Antibody substitutions against a Hymenobacter lipocalin-like protein

How does an antibody grip a surface where aromatic rings, charged side chains and polar backbone lie close together? Burying the oily parts releases water, but any polar group buried with them needs a new partner. That is the problem posed by this lipocalin-like domain-containing protein from Hymenobacter. Nothing here is measured: structures and outcomes alike are computed predictions.

Target: MKTLLNTPLLAALLLAGTFAGCEKAGPEVAPAPSRTDLLTEKDWKLAAETVSPAFPTEEGELITDVFAYMPECDRDDLMHFDRAKTCALREGASQCASGPQQFAGTWAFEADDTILRTNLQTLGASSFNVLRLSETTLQLKGIRTIDGVDYTYVYTYAKQ

Starting antibody Fv: VH: EVKLVESGGGLVKPGGSLKLSCAASGFDFEDVWMSWVRQTPEKRLEWVVSIGSTPVIDYLDSVKGRFTVSRDNARNILYLQMTSLRSEDTAMYFCARSDGGLFVVKPDDDVWGAGTSVTVSS VL: DVLMTQTPLSLPVSLGDQASISCRSSQTLLFRIGITFLDWFLQKPGQSPKLLIYKASNRASGVPDRFSGSGSGTDFTLKISRVEAEDLGVYYCFQSLYNPNTFGGGTKLEIK

Folding the sequences together gives this model.
């Protein structure tokens, strides 16, 4: 198995939301989309990634804005979630290195849809707090321990 | 206690078939990635196949179409059905639980069984 | 396939020595920033391989602190600060980022 590119910098994420009321006008009011409806409707493109406390790069620079630091080829990744509880993190058209283009796996909501759990090829099982899930935005928080320090990563995805 | 026990190995002629089993206990089997890894007589280790909880499966190219991995989550058993066996498939076959997650406080460590021997010989 | 090259192939030591084993990959094993998909395994005589180090530098559960892993990108080192008899066996590096996943050829740690 496989393959380039995982979090802590992306949600290996991973790979459609709360909005009060994606409701249509008319004589019968459609129910608001469920959190599963919002998560699974469309692809999600990474739009931001931050880390706290500041993370030391190999060059010794302390960074908090991981998205600005990463190469362009890492910025175009997409997450997709299916109602069948499968998901995938796909590399965009641009790759940083030759290697797998996709990490496939499963997902589940837990804790009244406040936790998103994923289990992807190569990347393994991860649990994220769902900070935001709307018609436009998926925001996930994950914690990773590196050299004894707990780093909080926040991933922001835009619905495509 | 986490435990993996392989069985089903043996001596088989080229072109033959074997089905390996790996009985798992001591962890939540349904939700983890499992792998078969083999060690040749020359002591070289080769990853063979991995399978997730949804049947996302990745095979070593040289075994594609000949080997089929499956899992029985109700019984906690991982299987490897091997067909069209060749002399280069001769190895000790290990079952392994692989990958801790990246966003968990303390990821699980990998665990390997003791292996089951497969010999493909005329 | 990603080639994993270990050196030396055989490393004779006296008990109490420091030992150092190198592994080089033909492709970077760094995923994004901060994650390196490089593991080290020890196979003691008559046993299956056991995980020692995961993600380049993290000791697996129960592994003594005399073992340490380091390196980045394509060049990795496993160090044993004071070799004990229970450390003898064959050490393998392993990459899990690229399909197929691949092992190094092994380094046999043995008594002089």
């Amino acid at each position: 198995m496989k393959t380039l590119l995982n979090t802590p910098l992306l949600a290996a994420l991973l790979l459609a939301g709360t909005f009060a009321g994606c409701e249509k006008a008319g004589p019968e009011v459609a129910p608001a989309p469920s959190r599963t409806d919002l998560l699974t409707e469309k692809d999600w493109k990474l739009a931001a990634e931050t880390v706290s406390p500041a993370f030391p790069t190999e060059e010794g620079e302390l960074i908090t804005d991981v998205f600005a630091y990463m190469p362009e080829c890492d910025r175009d990744d997409l997450m997709h979630f299916d109602r069948a509880k499968t998901c995938a993190l796909r590399e965009g058209a641009s790759q940083c290195a030759s290697g797998p283009q996709q990490f496939a796996g499963t997902w589940a909501f837990e804790a009244d849809d406040t936790i998103l759990r994923t289990n992807l090829q190569t990347l393994g099982a991860s649990s994220f707090n769902v900070l935001r899930l709307s018609e436009t935005t998926l925001q996930l928080k994950g914690i990773r321990t590196i050299d004894g320090v707990d780093y909080t990563y926040v991933y922001t995805y835009a619905k495509q | 206690e986490v435990k993996l026990v392989e069985s089903g190995g043996g001596l088989v002629k080229p072109g033959g078939s074997l089905k390996l089993s790996c009985a798992a206990s001591g962890f939540d089997f349904e939700d983890v990635w499992m792998s078969w890894v083999r060690q040749t007589p020359e002591k070289r280790l080769e990853w063979v196949v991995s399978i997730g909880s949804t049947p996302v499966i990745d095979y070593l190219d040289s075994v594609k179409g000949r080997f089929t991995v499956s899992r029985d989550n109700a019984r906690n058993i991982l299987y490897l059905q091997m067909t069209s066996l060749r002399s280069e498939d001769t190895a000790m076959y290990f079952c392994a639980r692989s990958d801790g997650g990246l966003f968990v406080v303390k990821p699980d460590d990998d665990v390997w069984g003791a292996g089951t021997s497969v010999t493909v010989s005329s | 396939d990603v080639l994993m090259t270990q050196t030396p192939l055989s490393l004779p030591v006296s008990l109490g020595d420091q030992a150092s084993i190198s592994c080089r990959s033909s492709q970077t094993l760094l995923f994004r920033i901060g994650i390196t998909f490089l593991d080290w395994f020890l196979q003691k005589p008559g046993q299956s391989p056991k995980l020692l180090i995961y993600k380049a530098s993290n000791r697996a559960s129960g592994v003594p602190d005399r073992f340490s892993g380091s390196g980045s990108g394509t060049d990795f080192t496993l160090k044993i600060s004071r070799v004990e008899a229970e450390d003898l066996g064959v050490y393998y590096c392993f990459q899990s980022l690229y399909n197929p996943n691949t092992f190094g050829g092994g380094t046999k740690l043995e008594i002089k």

Numbering is sequential along each chain. Antibody residues are marked VH or VL, and all others belong to the target. Each step is compared with the baseline, the best design so far.

1. What happens if we change VL Arg32 to Met and VL Asn101 to Ala? Predicted binding is reduced. The arginine, in CDR-L1, forms salt bridges with target Asp74 and Asp77, whereas methionine only grazes Glu49 and Tyr155 in a shifted pose. VL position 101, in CDR-L3, has no steady contact before or after, so lost charge pairing is the likelier cause. Neither substitution is kept.

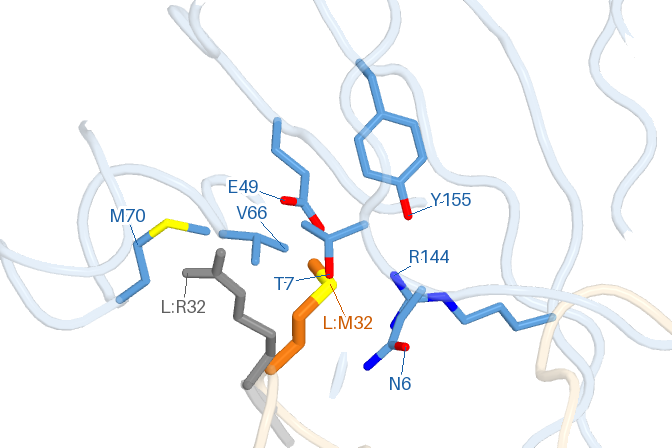
VL Arg32 to Met, with the old side chain gray, the new one orange, and target residues including Glu49, Met70 and Tyr155 blue. These views use one predicted model apiece and draw its polar contacts as dashes; the text counts only contacts that most of the models share.

2. What about VH Asp58 to Thr together with VL Asn101 to Tyr? The pair is predicted to be neutral. Threonine, in CDR-H2, preserves the aspartate's hydrogen bond to target Gln121, while the tyrosine bonds to Gln121 and rests against Thr122. The pose shifts, however, and VH Phe103 loses its backbone hydrogen bond with Ser127. Gains and losses may cancel, and the baseline stands.

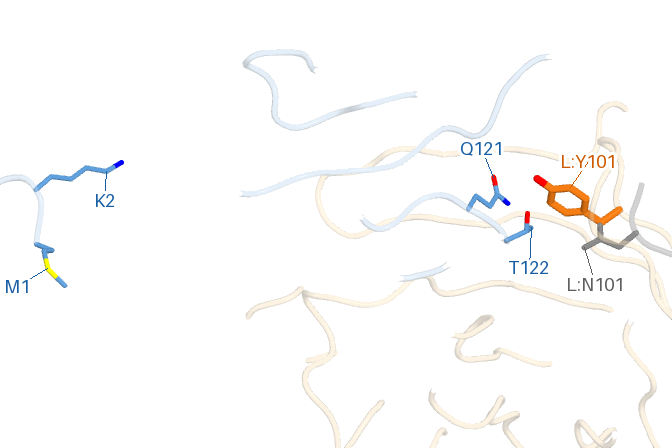
VL Asn101 to Tyr, shown with target Gln121 and Thr122.

3. How does the site respond to VL Ile33 to Thr, in CDR-L1? This substitution is expected to hurt. Isoleucine lies against a hydrophobic cluster of target Phe55, Val66 and Tyr69, of which the smaller, more polar threonine reaches only Tyr69. The patch appears to want fuller nonpolar coverage, so isoleucine stays.

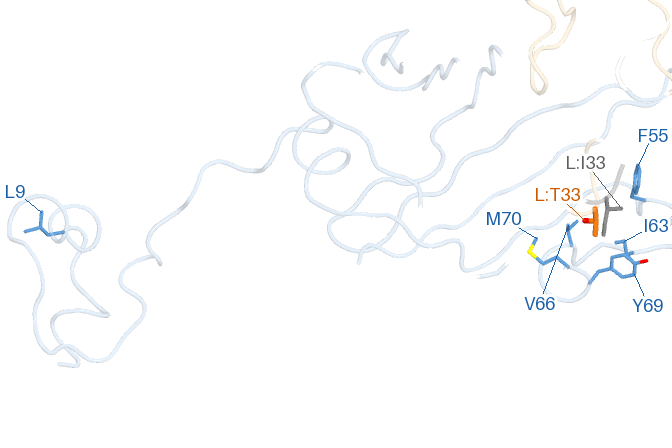
VL Ile33 to Thr, with target residues including Phe55, Val66 and Tyr69.

4. What does an added hydroxyl do, in VL Phe31 to Tyr? Predicted binding is essentially unchanged. Either ring at this CDR-L1 position sits against target Phe103 and Leu123, and the hydroxyl finds no partner. Nearby, the backbone of VL Gly34 loses its hydrogen bond to Arg144. The ring seems to do the work, and phenylalanine is retained.

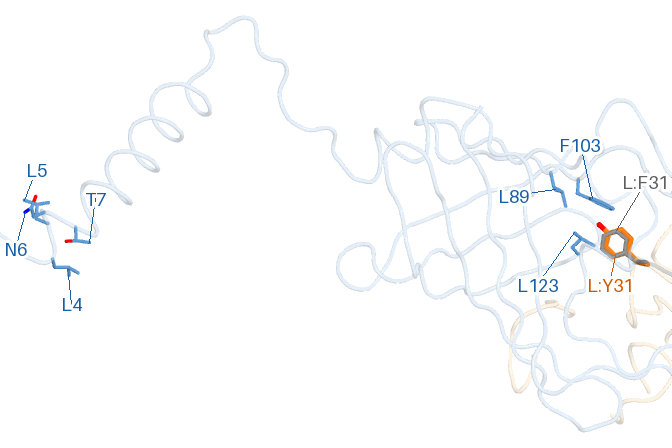
VL Phe31 to Tyr, shown with target Leu89, Phe103 and Leu123.

5. Suppose we change VL Gly34 to Ile and VL Ser96 to Gln: what follows? The design matches the baseline in silico and is set aside. In CDR-L1, isoleucine trades glycine's backbone hydrogen bond to target Arg144 for packing against Arg144 and Tyr153. In CDR-L3, glutamine firms up a faint contact with Thr122. But the pose moves, and VH Phe103 loses its Ser127 bond and Tyr153 contact, perhaps offsetting those gains.

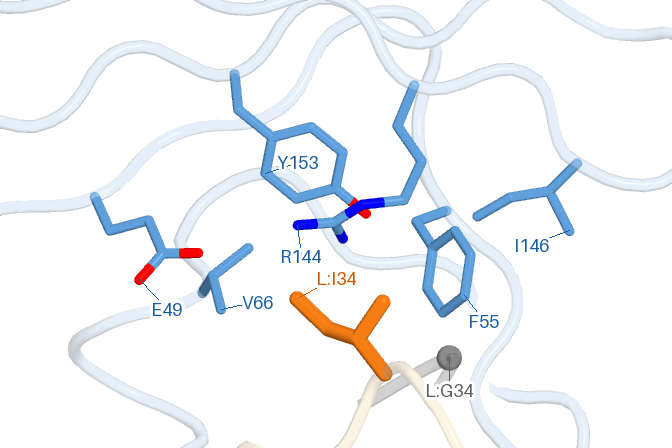
VL Gly34 to Ile, with target residues including Glu49, Arg144 and Tyr153.

6. Where do smaller side chains take us, with VH Val56 to Ala and VL Tyr98 to Leu? Their joint effect is computed to be neutral. In CDR-H2, valine's contacts with target Ala104 and Gln121 dwindle to a brush with Gln121. In CDR-L3, tyrosine covers Ser98 and Gly99, while leucine scarcely reaches Gly99. Those contacts seem to contribute little, though a new backbone bond from VH Phe103 to Ser126 may compensate. The baseline remains.

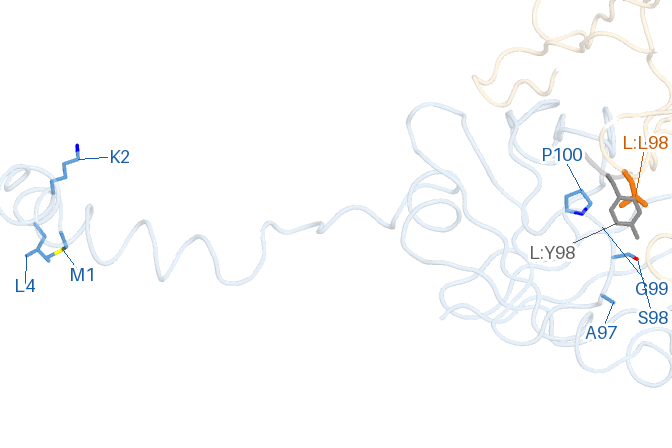
VL Tyr98 to Leu, shown with target Ser98, Gly99 and Pro100.

7. What would you expect from VL Ile33 to Tyr with VL Asn101 to Val? The pair is predicted to be strongly deleterious and is dropped. The antibody can no longer be placed reliably, so there are no new contacts to interpret. Tyrosine may be too bulky for isoleucine's place against target Phe55, Val66 and Tyr69, but a role for the valine cannot be excluded.

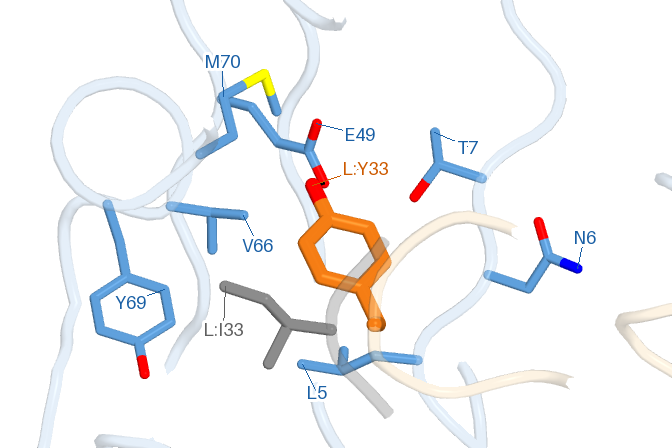
VL Ile33 to Tyr, with target residues including Val66, Tyr69 and Met70.

8. What comes of replacing glycines, VH Gly52 to Leu and VL Gly34 to His? Predicted binding is improved, and this becomes the baseline. In a shifted pose, the CDR-H2 leucine meets target Thr106 and Asn119, where glycine has no steady contact. The histidine hydrogen-bonds to Glu49, Arg144 and Tyr153 and leans on Val66. A polar ring plausibly suits this mixed patch better than the isoleucine of step 5, but neither substitution can claim the gain alone.

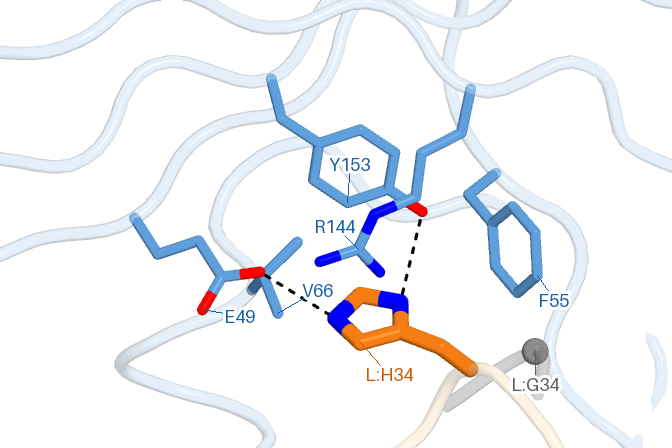
VL Gly34 to His, shown with target Glu49, Val66, Arg144 and Tyr153.

9. How do amides fare in place of valines, with VH Val56 to Asn and VH Val104 to Asn? Together they are expected to help, and both are carried forward. In CDR-H3, VH Val104 has no steady contact, but VH Asn104 hydrogen-bonds to the backbone of target Ser127 and Ile143 and pairs its own backbone with Ile143. As the pose adjusts, VH Asn56 keeps the valine's Ala104 contact but gives up Thr86 and Gly105. An amide can both donate and accept hydrogen bonds along a strand, making VH Asn104 the likelier contributor.

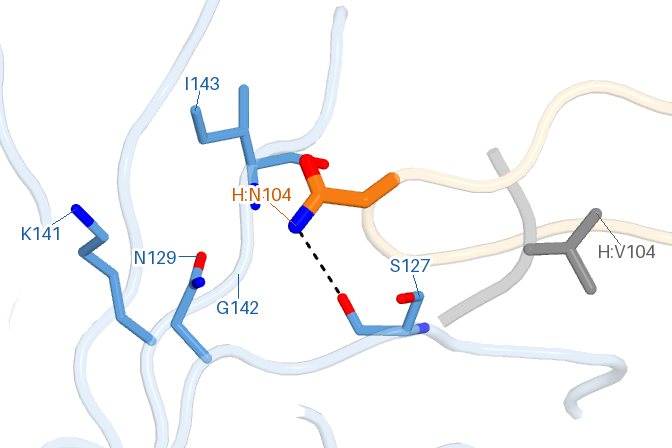
VH Val104 to Asn, with the old binder laid onto the new pose, beside target Ser127, Gly142 and Ile143.

10. What if we combine VH Gly101 to Phe with VL Ile35 to Val? The variant underperforms in silico and is discarded. The CDR-H3 phenylalanine merely swaps a glancing contact with target Ala125 for one with Thr122, while the CDR-L1 valine meets Ile146 instead of skimming Arg144. Neighboring VH Leu102 loses its backbone bond with Ala125 and its Arg144 contact. The large ring may distort the loop, although the valine could share the blame.

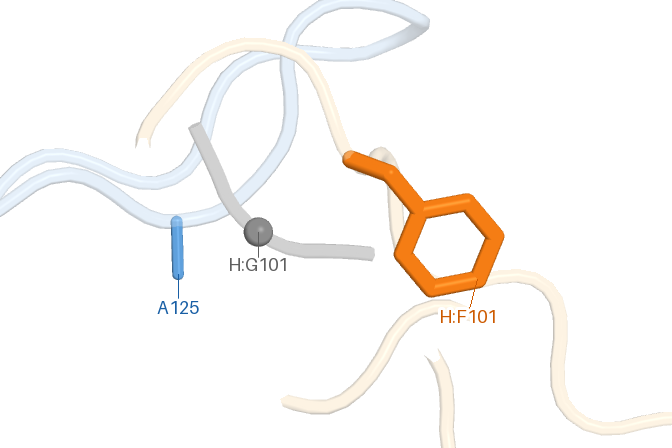
VH Gly101 to Phe, shown with target Ala125.

11. What is the effect of trading a charge for a ring, VH Asp58 to Tyr? It is predicted to be neutral, so aspartate stays. Packing against target Gln121 replaces the hydrogen bond to it, and VL Asn99 now bonds to that glutamine. Elsewhere, VL Ile33 loses touch with Phe55. Taken with step 2, this suggests a tolerant CDR-H2 position.

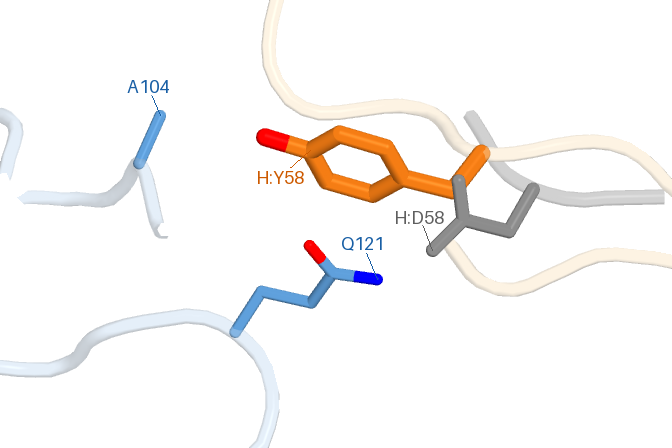
VH Asp58 to Tyr, shown with target Ala104 and Gln121.

12. How does the design respond to VH Asp31 to Asn plus VH Asn104 to Val? Predicted binding is sharply reduced, and the baseline holds. In CDR-H1, VH Asn31 keeps the backbone bond to target Asn119 but loses the hydrogen bond to Thr106. The restored valine has no polar side chain to offer Ser127 and Ile143 and hardly reaches them, while VH Phe103 loses its bond to Ser126. The contacts point mainly to a loosened CDR-H3.

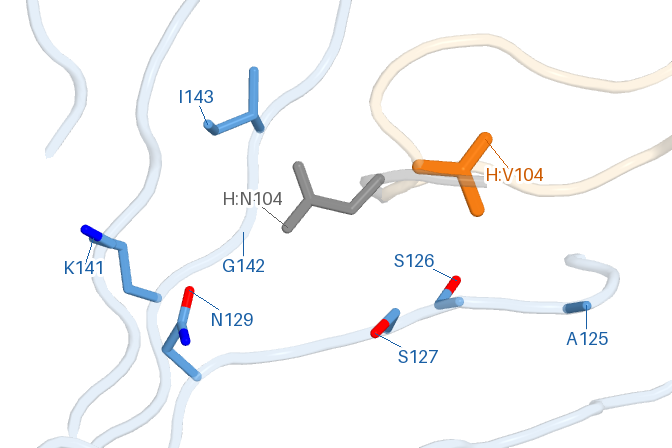
VH Asn104 to Val, with target residues including Ala125, Ser127 and Ile143.

13. And what of VH Asp31 to Asn alone? Predicted binding is about the same, and the substitution is not adopted. Hydrogen bonds to target Thr106 and Asn119 fade to marginal contacts, apparently at little cost. Since this design differs from that of step 12 only at VH position 104, the large predicted loss there traces to replacing VH Asn104 with valine.

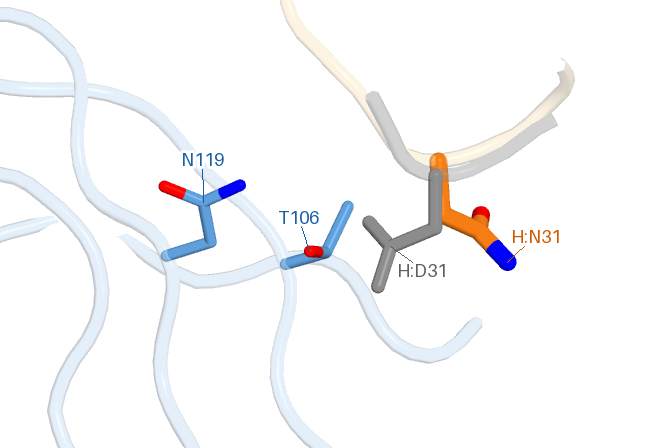
VH Asp31 to Asn, shown with target Thr106 and Asn119.

14. What do we get from VH Gly101 to Ser with VL Leu97 to Phe? The combination is computed to be unfavorable and is left behind. In CDR-L3, phenylalanine extends leucine's contact with target Pro100 to Gly99 and Phe103. Serine, like glycine, only skims Ala125, yet VH Leu102 parts from Arg144 and CDR-H2 loses contacts with Ala104 and Gly105. As in step 10, the loop may need glycine's backbone freedom, but neither step tests this alone.

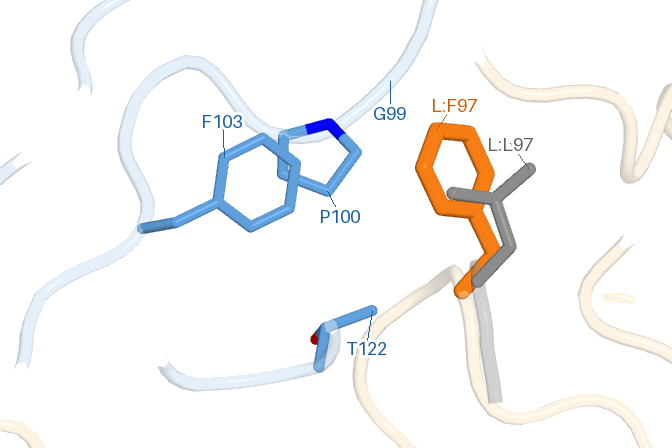
VL Leu97 to Phe, shown with target Gly99, Pro100, Phe103 and Thr122.

15. What does VL Asn101 to Tyr do by itself? It outperforms the baseline in silico and is kept. Where asparagine makes no steady contact, the longer ring reaches target Thr122. VH Trp33 gains a hydrogen bond to the Ala104 backbone and VH Ser50 gains one to Gln121, although VH Asp31 loses its bonds. The same tyrosine is part of the neutral pair in step 2, so its value seems to depend on the surrounding residues.

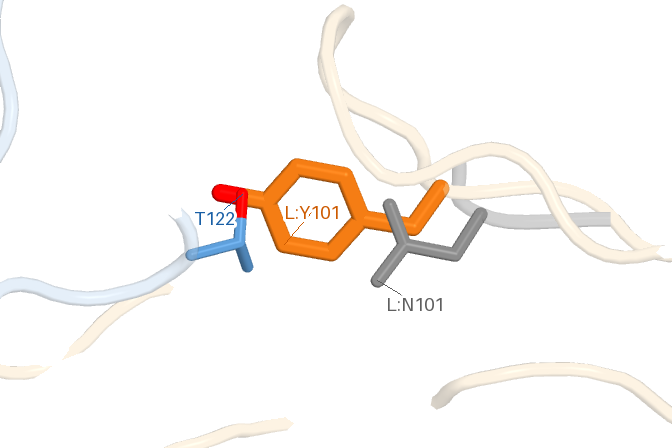
VL Asn101 to Tyr, shown with target Thr122.

16. How does CDR-H3 take VH Gly100 to Tyr? The substitution is computed to be neutral. Both residues make the same backbone hydrogen bond with target Ala125, and the ring finds nothing on the target to rest against. This position appears to work through its main chain, and glycine stays.

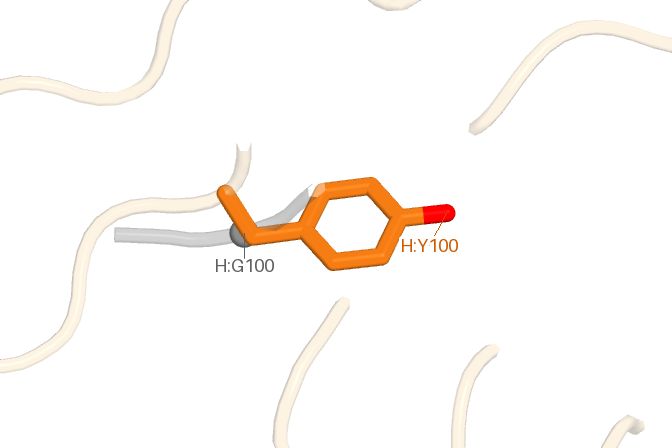
VH Gly100 to Tyr, with no target residue close enough to be drawn.

The best design overall comes from step 15. It carries VH Gly52 to Leu, VH Val56 to Asn, VH Val104 to Asn, VL Gly34 to His and VL Asn101 to Tyr. Its predicted binding is greatly improved over the start, and its interface is modelled with confidence.

Final antibody Fv: VH: EVKLVESGGGLVKPGGSLKLSCAASGFDFEDVWMSWVRQTPEKRLEWVVSILSTPNIDYLDSVKGRFTVSRDNARNILYLQMTSLRSEDTAMYFCARSDGGLFNVKPDDDVWGAGTSVTVSS VL: DVLMTQTPLSLPVSLGDQASISCRSSQTLLFRIHITFLDWFLQKPGQSPKLLIYKASNRASGVPDRFSGSGSGTDFTLKISRVEAEDLGVYYCFQSLYNPYTFGGGTKLEIK

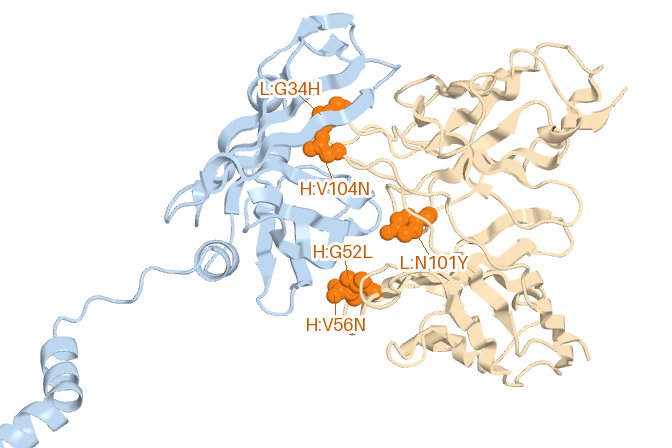
The whole final complex, with the target pale blue, the binder pale orange and side chains that differ from the start as orange spheres.

So what does this target want? The predictions favor a CDR-H3 that hydrogen-bonds along the target backbone from Ala125 to Ser127, with VH Phe103 set among Phe128, Tyr153 and Tyr155. The clearest preference is for an amide, VH Asn104, that satisfies the backbone of Ser127 and Ile143.

In CDR-L1 they favor a ring at VL position 31 and aliphatic VL Ile33 against Phe55, Val66 and Tyr69. In CDR-L3, VL Tyr101 against Thr122 is expected to help in the final setting. Paired substitutions give less certain support to positively charged VL Arg32 beside Asp74 and Asp77, the polar ring of VL His34 near Glu49 and Arg144, and nonpolar VH Leu52 against Thr106.

The predictions argue against valine at VH position 104 and threonine at VL position 33. More tentatively, they discourage tyrosine at VL position 33, removing the charge of VL Arg32, and replacing VH Gly101. Added bulk brings no predicted gain when it misses the target, and new contacts must be weighed against any hydrogen bonds and packing lost in CDR-H3.